# A nanobody on the loops of an aminoglycoside nucleotidyltransferase

The surface covered by this nanobody is made mostly of loops, with a short stretch of helix beside them, and it mixes hydrophobic side chains, charged groups and exposed backbone. It belongs to a bacterial aminoglycoside nucleotidyltransferase, of which the sequence here may be a single domain. All structures and all effects on binding come from a prediction model, and none from laboratory measurement.

Target sequence: MEAYESFGQKSHVIMSGEAVVELMRLCEQNGIEVFVDGGWGVDALLGRQTRPHADLDIALQHKDVPKLRALLEARGYKDVPRDDTRDCNFVMGDDRGHEVDFHSYTFDAHGKLVFGLEYPLASLTGTGSIQGYSVKCISPEWMVKFHSGYELDEDDYHDVLALCEQFGIALPAEYERFT

Starting nanobody: QVQLVESGGGLVQAGDSLRLSCAASGRTSRIRTMAWFRQAPGKEREFVAAINLIVDSTYYADSVRGRFTISKDNAKNTVNLRMNSLKSEDTAIYYCAAMHSRDVTLYEEPEAYPYWGQGTQVTVSS

The two are predicted to dock like this:
Amino acid sequence: MEAYESFGQKSHVIMSGEAVVELMRLCEQNGIEVFVDGGWGVDALLGRQTRPHADLDIALQHKDVPKLRALLEARGYKDVPRDDTRDCNFVMGDDRGHEVDFHSYTFDAHGKLVFGLEYPLASLTGTGSIQGYSVKCISPEWMVKFHSGYELDEDDYHDVLALCEQFGIALPAEYERFT
Amino acid sequence: QVQLVESGGGLVQAGDSLRLSCAASGRTSRIRTMAWFRQAPGKEREFVAAINLIVDSTYYADSVRGRFTISKDNAKNTVNLRMNSLKSEDTAIYYCAAMHSRDVTLYEEPEAYPYWGQGTQVTVSS
């Protein structure tokens, strides 16, 4: 059951590394700062793809959402409605099974979060690479913290363990049983 | 699912302090935000304070800023509200609430919280 990563699972919804790099390059070319979160964020920090990922999680300033949305719409992406869709948290997908999960925020002039999903400024400091392309991502310490909580599965365990080993982070207590 | 139980309410004099506690039990690992709301007779439930349990950030209604402090105790799985310099206008039933989201635009919205305690009465006599 738990050997899911080593056997791979075919899915209609796979966000490929090639698609991620294309999107990250598009953002850079248009002056849009994004931070890779989630499973691709973990792999970016590790510098290698460790498993297939169903979507790409990105964190960005809310002011940049309309521009990126328009760029993705021009490339065949459409809104993927969800029951939990919010202005600051929504999904866009194309007809090739690529999905991008937006997480947006707004800080005031003093660095206080006044809109959107809570990302501490300290969490927006990671760097990594995907297929050799340099990307910004959630920092390793905050990535571990954000992976804490409900729905701890084998992917969460493997992601958190890999980060803790590579970056010298103490393994959180809820993961001790897996060791 | 998640059960929330408030304690610490009572009758106090204006100017006094009081500490409320909210104990969470059940499937609490998915909770990201906990908050206090209050409801005075004949009024709608209003936001008092919230804490993000992952980030440790705190948020306060203007009417209580500087007087109330929300905090968490991970060892006891509780969230506390220390209320200083109480006024008669603070008289209300105080409710603990919890939700899975860390979207700050939802913190003040009672409808965003799926889990609620039974409430504890705070009465401040002048």

Residues are numbered sequentially along each chain, without an antibody numbering scheme. Each step mutates the parent sequence, meaning the best design so far, and is compared with it.

## CDR3 and CDR2 along the central loop

Carrying T105P, the binder is predicted to bind far worse than the parent sequence. Thr105, in CDR3, rests against the target's Phe115, whereas proline only grazes Phe115 and Gly116. The binder's neighbouring Val104 also comes away from Phe115 and Glu118, and its Arg30 loses a salt bridge to the target's Glu151. Proline restricts the backbone and has no amide hydrogen, so it plausibly distorts this stretch of CDR3.

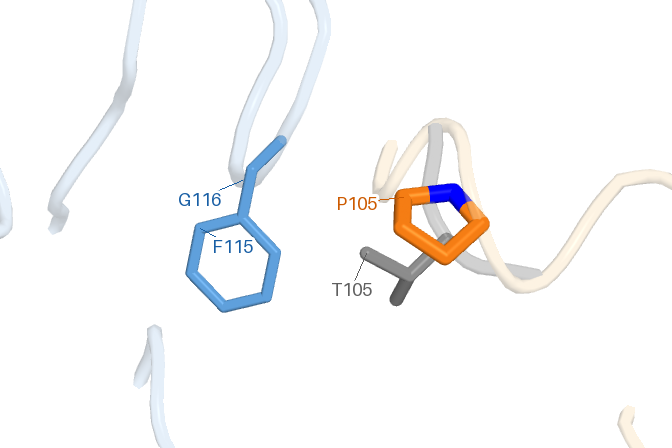
The T105P site beside the target's Phe115 and Gly116, with the old side chain in gray, the new one in orange and target residues in blue. In every panel, a dashed line is a polar contact in that particular model; the discussion ignores those that don't recur across predictions.

With N52H, the binder is expected to grip the target about the same. Asn52, in CDR2, hydrogen-bonds to the target's Glu118 and packs against it; histidine keeps only the packing. The binder's Ile54 leaves the target's Phe146, while its Thr58 and Tyr59 reach the target's Lys112 and its Arg102 settles against Glu118. These gains may offset the losses, and the parent sequence is retained.

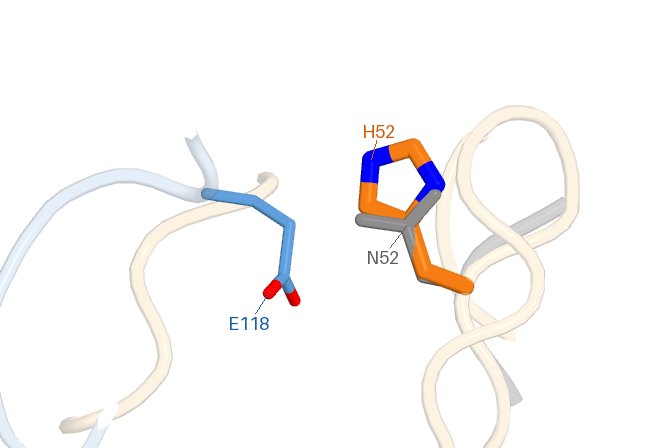
The N52H mutation next to the target's Glu118.

The computed verdict on V104G/T105V is that it is detrimental. The binder's Val104 lies against the target's Leu113, Phe115 and Glu118 and forms a backbone hydrogen bond with Gly116. Glycine keeps that bond but has no side chain to pack, while valine at 105 meets Phe115 as threonine does. Around Glu118, the binder also loses packing from Asn52 and Tyr59 and a backbone hydrogen bond from Arg102. The missing side chain at 104 is the likelier cause, although the mutations are not tested separately.

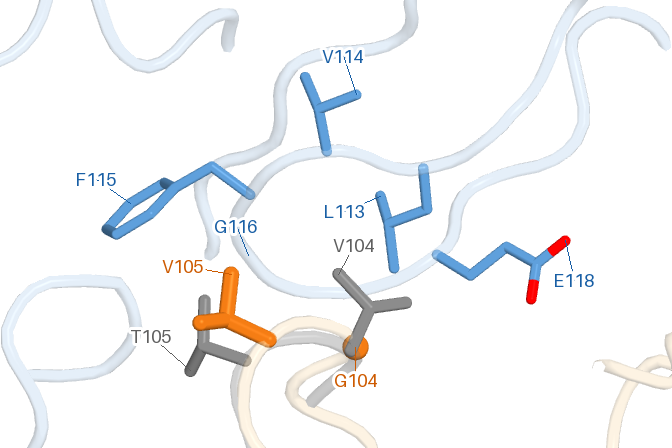
The V104G/T105V pair with the target's Leu113, Val114, Phe115, Gly116 and Glu118.

Carrying D103S, the binder has a much weaker predicted affinity than the parent sequence. Asp103, in CDR3, fits against the target's Cys88 and Gly116, but the smaller serine merely brushes these residues and Leu117. The binder's Arg30 salt bridge and the packing of Asn52 on Glu118 disappear too. Serine gives up both reach and negative charge, and either could matter with the target's Arg86 nearby.

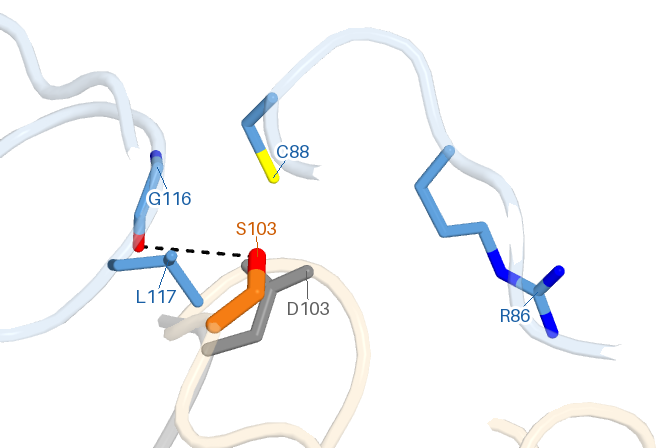
The D103S mutation among the target's Arg86, Cys88, Gly116 and Leu117.

## CDR1 and the edge near Tyr150

With R30S, the modelled grip on the target is essentially unchanged. Arg30, in CDR1, forms a salt bridge with the target's Glu151. Serine replaces this with a backbone hydrogen bond to Gly149 and packing on Tyr150. The salt bridge therefore seems replaceable, and its loss is unlikely to explain the outcomes of T105P and D103S. The parent sequence keeps its arginine.

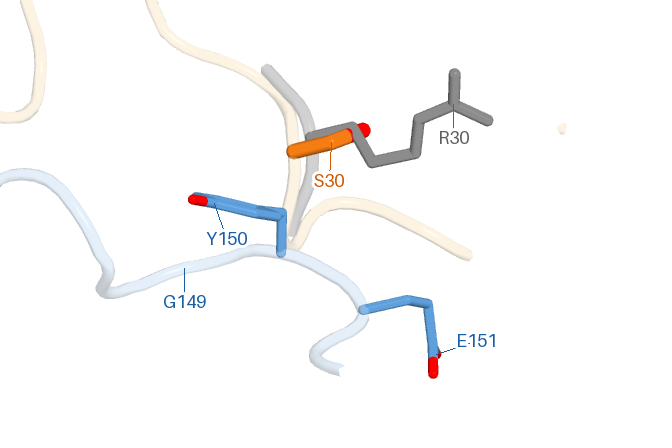
The R30S mutation beside the target's Gly149, Tyr150 and Glu151.

The T33V variant is predicted to be beneficial, and it becomes the parent sequence. Neither threonine nor valine at this CDR1 position touches the target consistently, and the only change at the interface is the loss of the binder's Arg30 salt bridge. The contacts do not explain the gain. Exchanging a hydroxyl for a methyl group might improve packing within the nanobody, but that is conjecture.

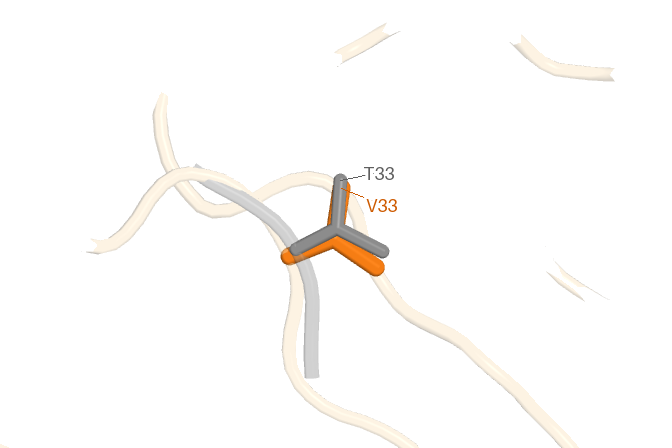
The T33V site, with no target residue close enough to be drawn.

Carrying R32M/N52Q, the binder is computed to bind less well than its parent. Arg32, in CDR1, now only skims the target's Ser148, Gly149 and Tyr150, and methionine there packs on Gly149. In CDR2, glutamine stays against Glu118 but loses the hydrogen bond made by Asn52, while the binder's Val55 gains contact with that glutamate. Because histidine loses the same bond at no evident cost, the decline cannot be assigned to it, or to either mutation alone.

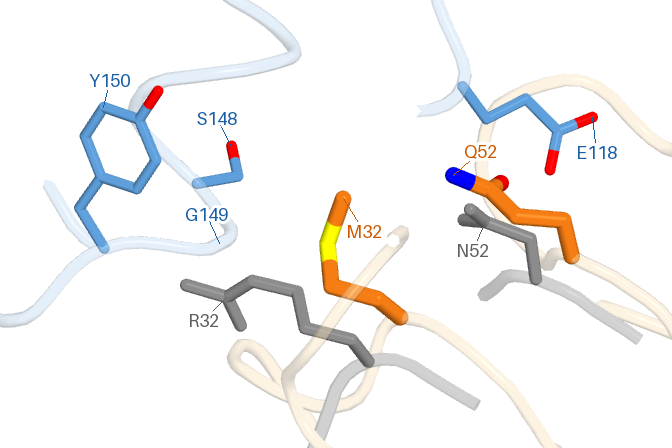
The R32M/N52Q pair with the target's Glu118, Ser148, Gly149 and Tyr150.

## CDR3 around Glu118

With Y107V, the binder is predicted to grip the target far less well. Tyr107, in CDR3, hydrogen-bonds to the target's Glu118, whereas valine makes no lasting contact with the target. The binder's Tyr59 stops packing on Glu118, and Val55 starts to. A short aliphatic side chain can neither reach the carboxylate nor donate a hydrogen bond to it, which probably accounts for much of the loss.

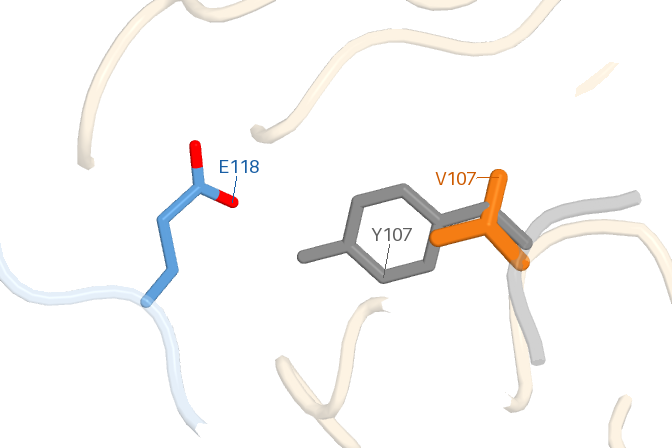
The Y107V mutation and the target's Glu118.

For the Y107F variant, the modelled verdict is detrimental. Phenylalanine keeps the ring of the binder's Tyr107 but lacks its hydroxyl, and the bond to the target's Glu118 vanishes. The binder's Asn52 and Val104 lose their packing on the glutamate, while Val55 again gains it. The hydroxyl thus appears to matter in itself. The penalty is smaller than with valine, suggesting that bulk also helps, perhaps by supporting neighbouring side chains.

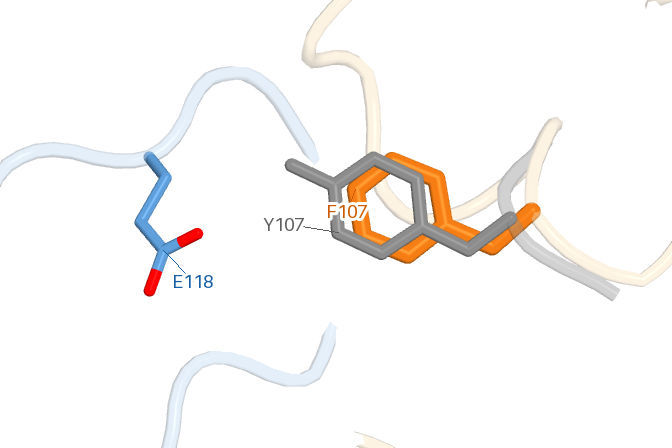
The Y107F mutation and the target's Glu118.

Carrying R102N/V104I, the binder is expected to bind better than the parent sequence, and both mutations go forward. Asparagine at 102 keeps the backbone hydrogen bond with the target's Glu118, but gives up the arginine's additional bond to that backbone and its contacts with Tyr119. Isoleucine at 104 preserves everything valine does and extends to the target's Val114. In CDR1, Arg27 gains a salt bridge to the target's Glu151, and Ser29 a backbone bond to Tyr150. Fuller hydrophobic packing at 104 is a reasonable explanation, though the credit belongs to the pair.

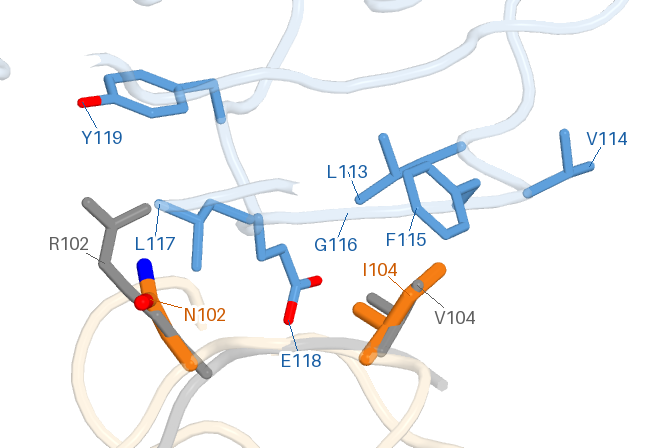
The R102N/V104I pair along the target's loop from Leu113 to Tyr119.

## The helical patch and the adjoining loop

With I54M/V55A, the predicted grip on the target weakens. In CDR2, Ile54 lies on the target's helical Lys145 and Phe146, and Val55 on Pro120. Methionine retains only Phe146, and alanine scarcely reaches Glu118, Pro120 or Trp142. A new hydrogen bond from the binder's Asn102 to the Glu118 backbone does not make up the difference. Branched side chains probably cover this largely nonpolar patch better than a flexible chain paired with a methyl group, though the individual effects are unresolved.

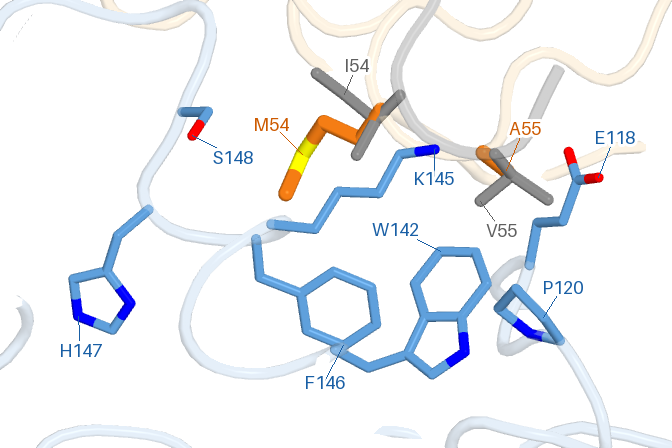
The I54M/V55A pair facing target residues that include Glu118, Pro120, Trp142, Lys145 and Phe146.

The computed effect of S29F is inconsequential, so the parent sequence stands. Ser29, in CDR1, packs on the target's Tyr150, pairs with its backbone and hydrogen-bonds to the backbone of Glu151. Phenylalanine keeps the Tyr150 contacts and trades the Glu151 bond for packing. This edge seems to accept very different side chains, perhaps because part of the recognition is through the main chain.

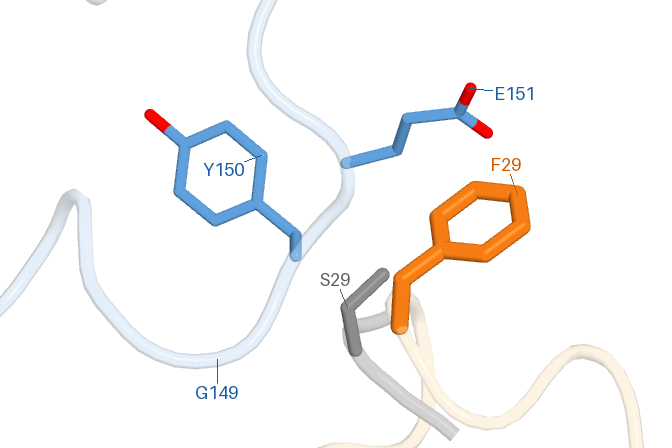
The S29F mutation beside the target's Gly149, Tyr150 and Glu151.

## CDR3 between Arg86 and the central loop

Carrying D103E, the binder is predicted to bind more tightly than its parent, which it replaces. In that parent, Asp103 forms a salt bridge with the target's Arg86 and packs on Arg86, Cys88 and Leu117. Glutamate keeps the salt bridge and packs on Cys88 and Gly116. The binder's Asn102 takes up contact with Leu117, and Val55 with Glu118 and Trp142. Meanwhile its Ser29 loses the backbone bond to Tyr150, Ile54 leaves Lys145 and Thr105 leaves Phe115. The extra methylene may let the acid reach Arg86 while the loops settle more favourably, a reading consistent with the poor prediction for short, neutral serine.

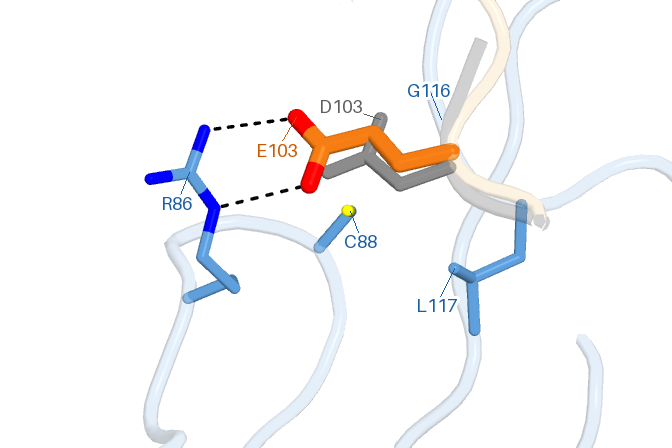
The D103E mutation among the target's Arg86, Cys88, Gly116 and Leu117.

With I104H, the binder is modelled to hold the target less firmly. Histidine keeps the backbone bond to the target's Gly116 and the packing on Leu113 and Val114, but loses the isoleucine's contacts with Phe115 and Glu118. The binder's Asn102 also leaves Leu117, although Ser29 returns to Tyr150 and Thr105 to Phe115. A flat, polar ring apparently fits this hydrophobic site less well than a branched aliphatic chain.

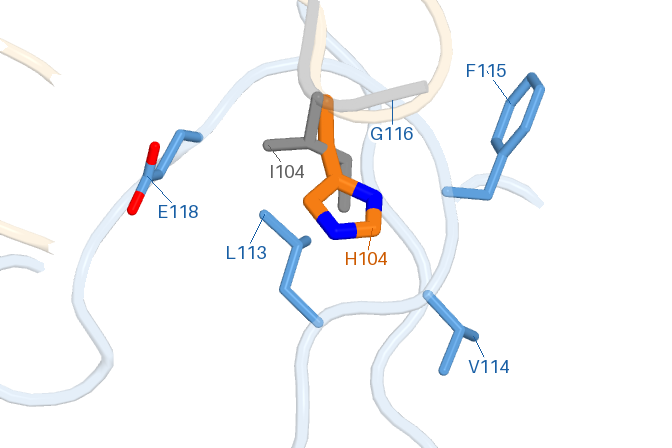
The I104H mutation with the target's Leu113, Val114, Phe115, Gly116 and Glu118.

The Y107R variant is predicted to be detrimental. Arginine could in principle replace the hydrogen bond from the binder's Tyr107 to the target's Glu118 with a salt bridge, but it makes no stable contact with the target. The binder's Glu103 also comes away from Gly116, while Ser29 regains its contacts with Tyr150. Taken with valine and phenylalanine, this suggests that the site needs a precisely placed donor, for which opposite charge alone is no substitute.

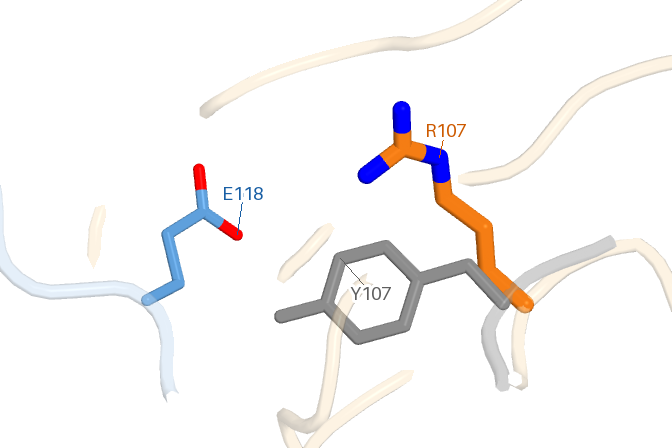
The Y107R mutation and the target's Glu118.

## The assembled interface

The best design overall carries T33V/R102N/D103E/V104I. It is predicted to bind far better than the starting nanobody, and its interface is modelled with confidence.

Final nanobody: QVQLVESGGGLVQAGDSLRLSCAASGRTSRIRVMAWFRQAPGKEREFVAAINLIVDSTYYADSVRGRFTISKDNAKNTVNLRMNSLKSEDTAIYYCAAMHSNEITLYEEPEAYPYWGQGTQVTVSS

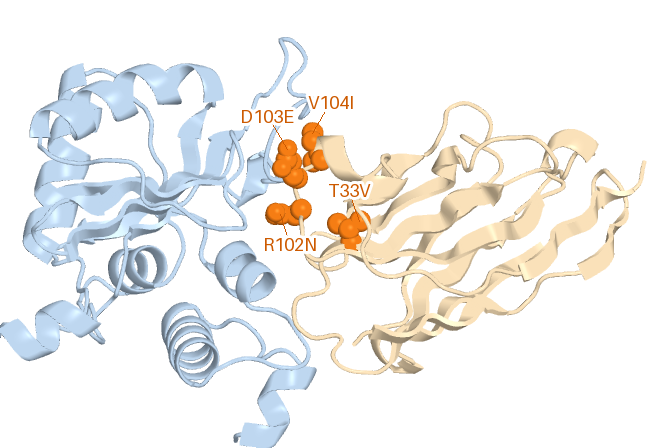
The whole final complex, with the target in pale blue, the binder in pale orange and the side chains that differ from the start as orange spheres.

## What the surface asks of a binder

The predictions favour a binder built around the target's loop from Leu113 to Glu118. The binder's Asn52, Ser57, Tyr59 and Tyr107 donate hydrogen bonds to Glu118. Tyrosine at 107 is preferred to every replacement tried, whereas position 52 tolerates histidine. CDR3 pairs with the target's backbone through positions 102 and 104, and does best with a branched hydrophobic side chain at 104 and an acid at 103, preferably glutamate, facing the target's Arg86.

In CDR2, the models favour keeping Ile54 and Val55 over the patch formed by the target's Pro120, Trp142 and Phe146. The binder's Asp56 pairs with the target's Lys145 and its framework Asn77 meets Tyr150, but neither is tested by mutation. CDR1 positions 29 and 30 appear permissive, and valine is preferred at 33 for reasons the contacts leave open.

The predictions argue most strongly against proline at 105, serine at 103 and valine at 107. They also disfavour phenylalanine or arginine at 107, histidine at 104, and the combinations V104G/T105V, R32M/N52Q and I54M/V55A.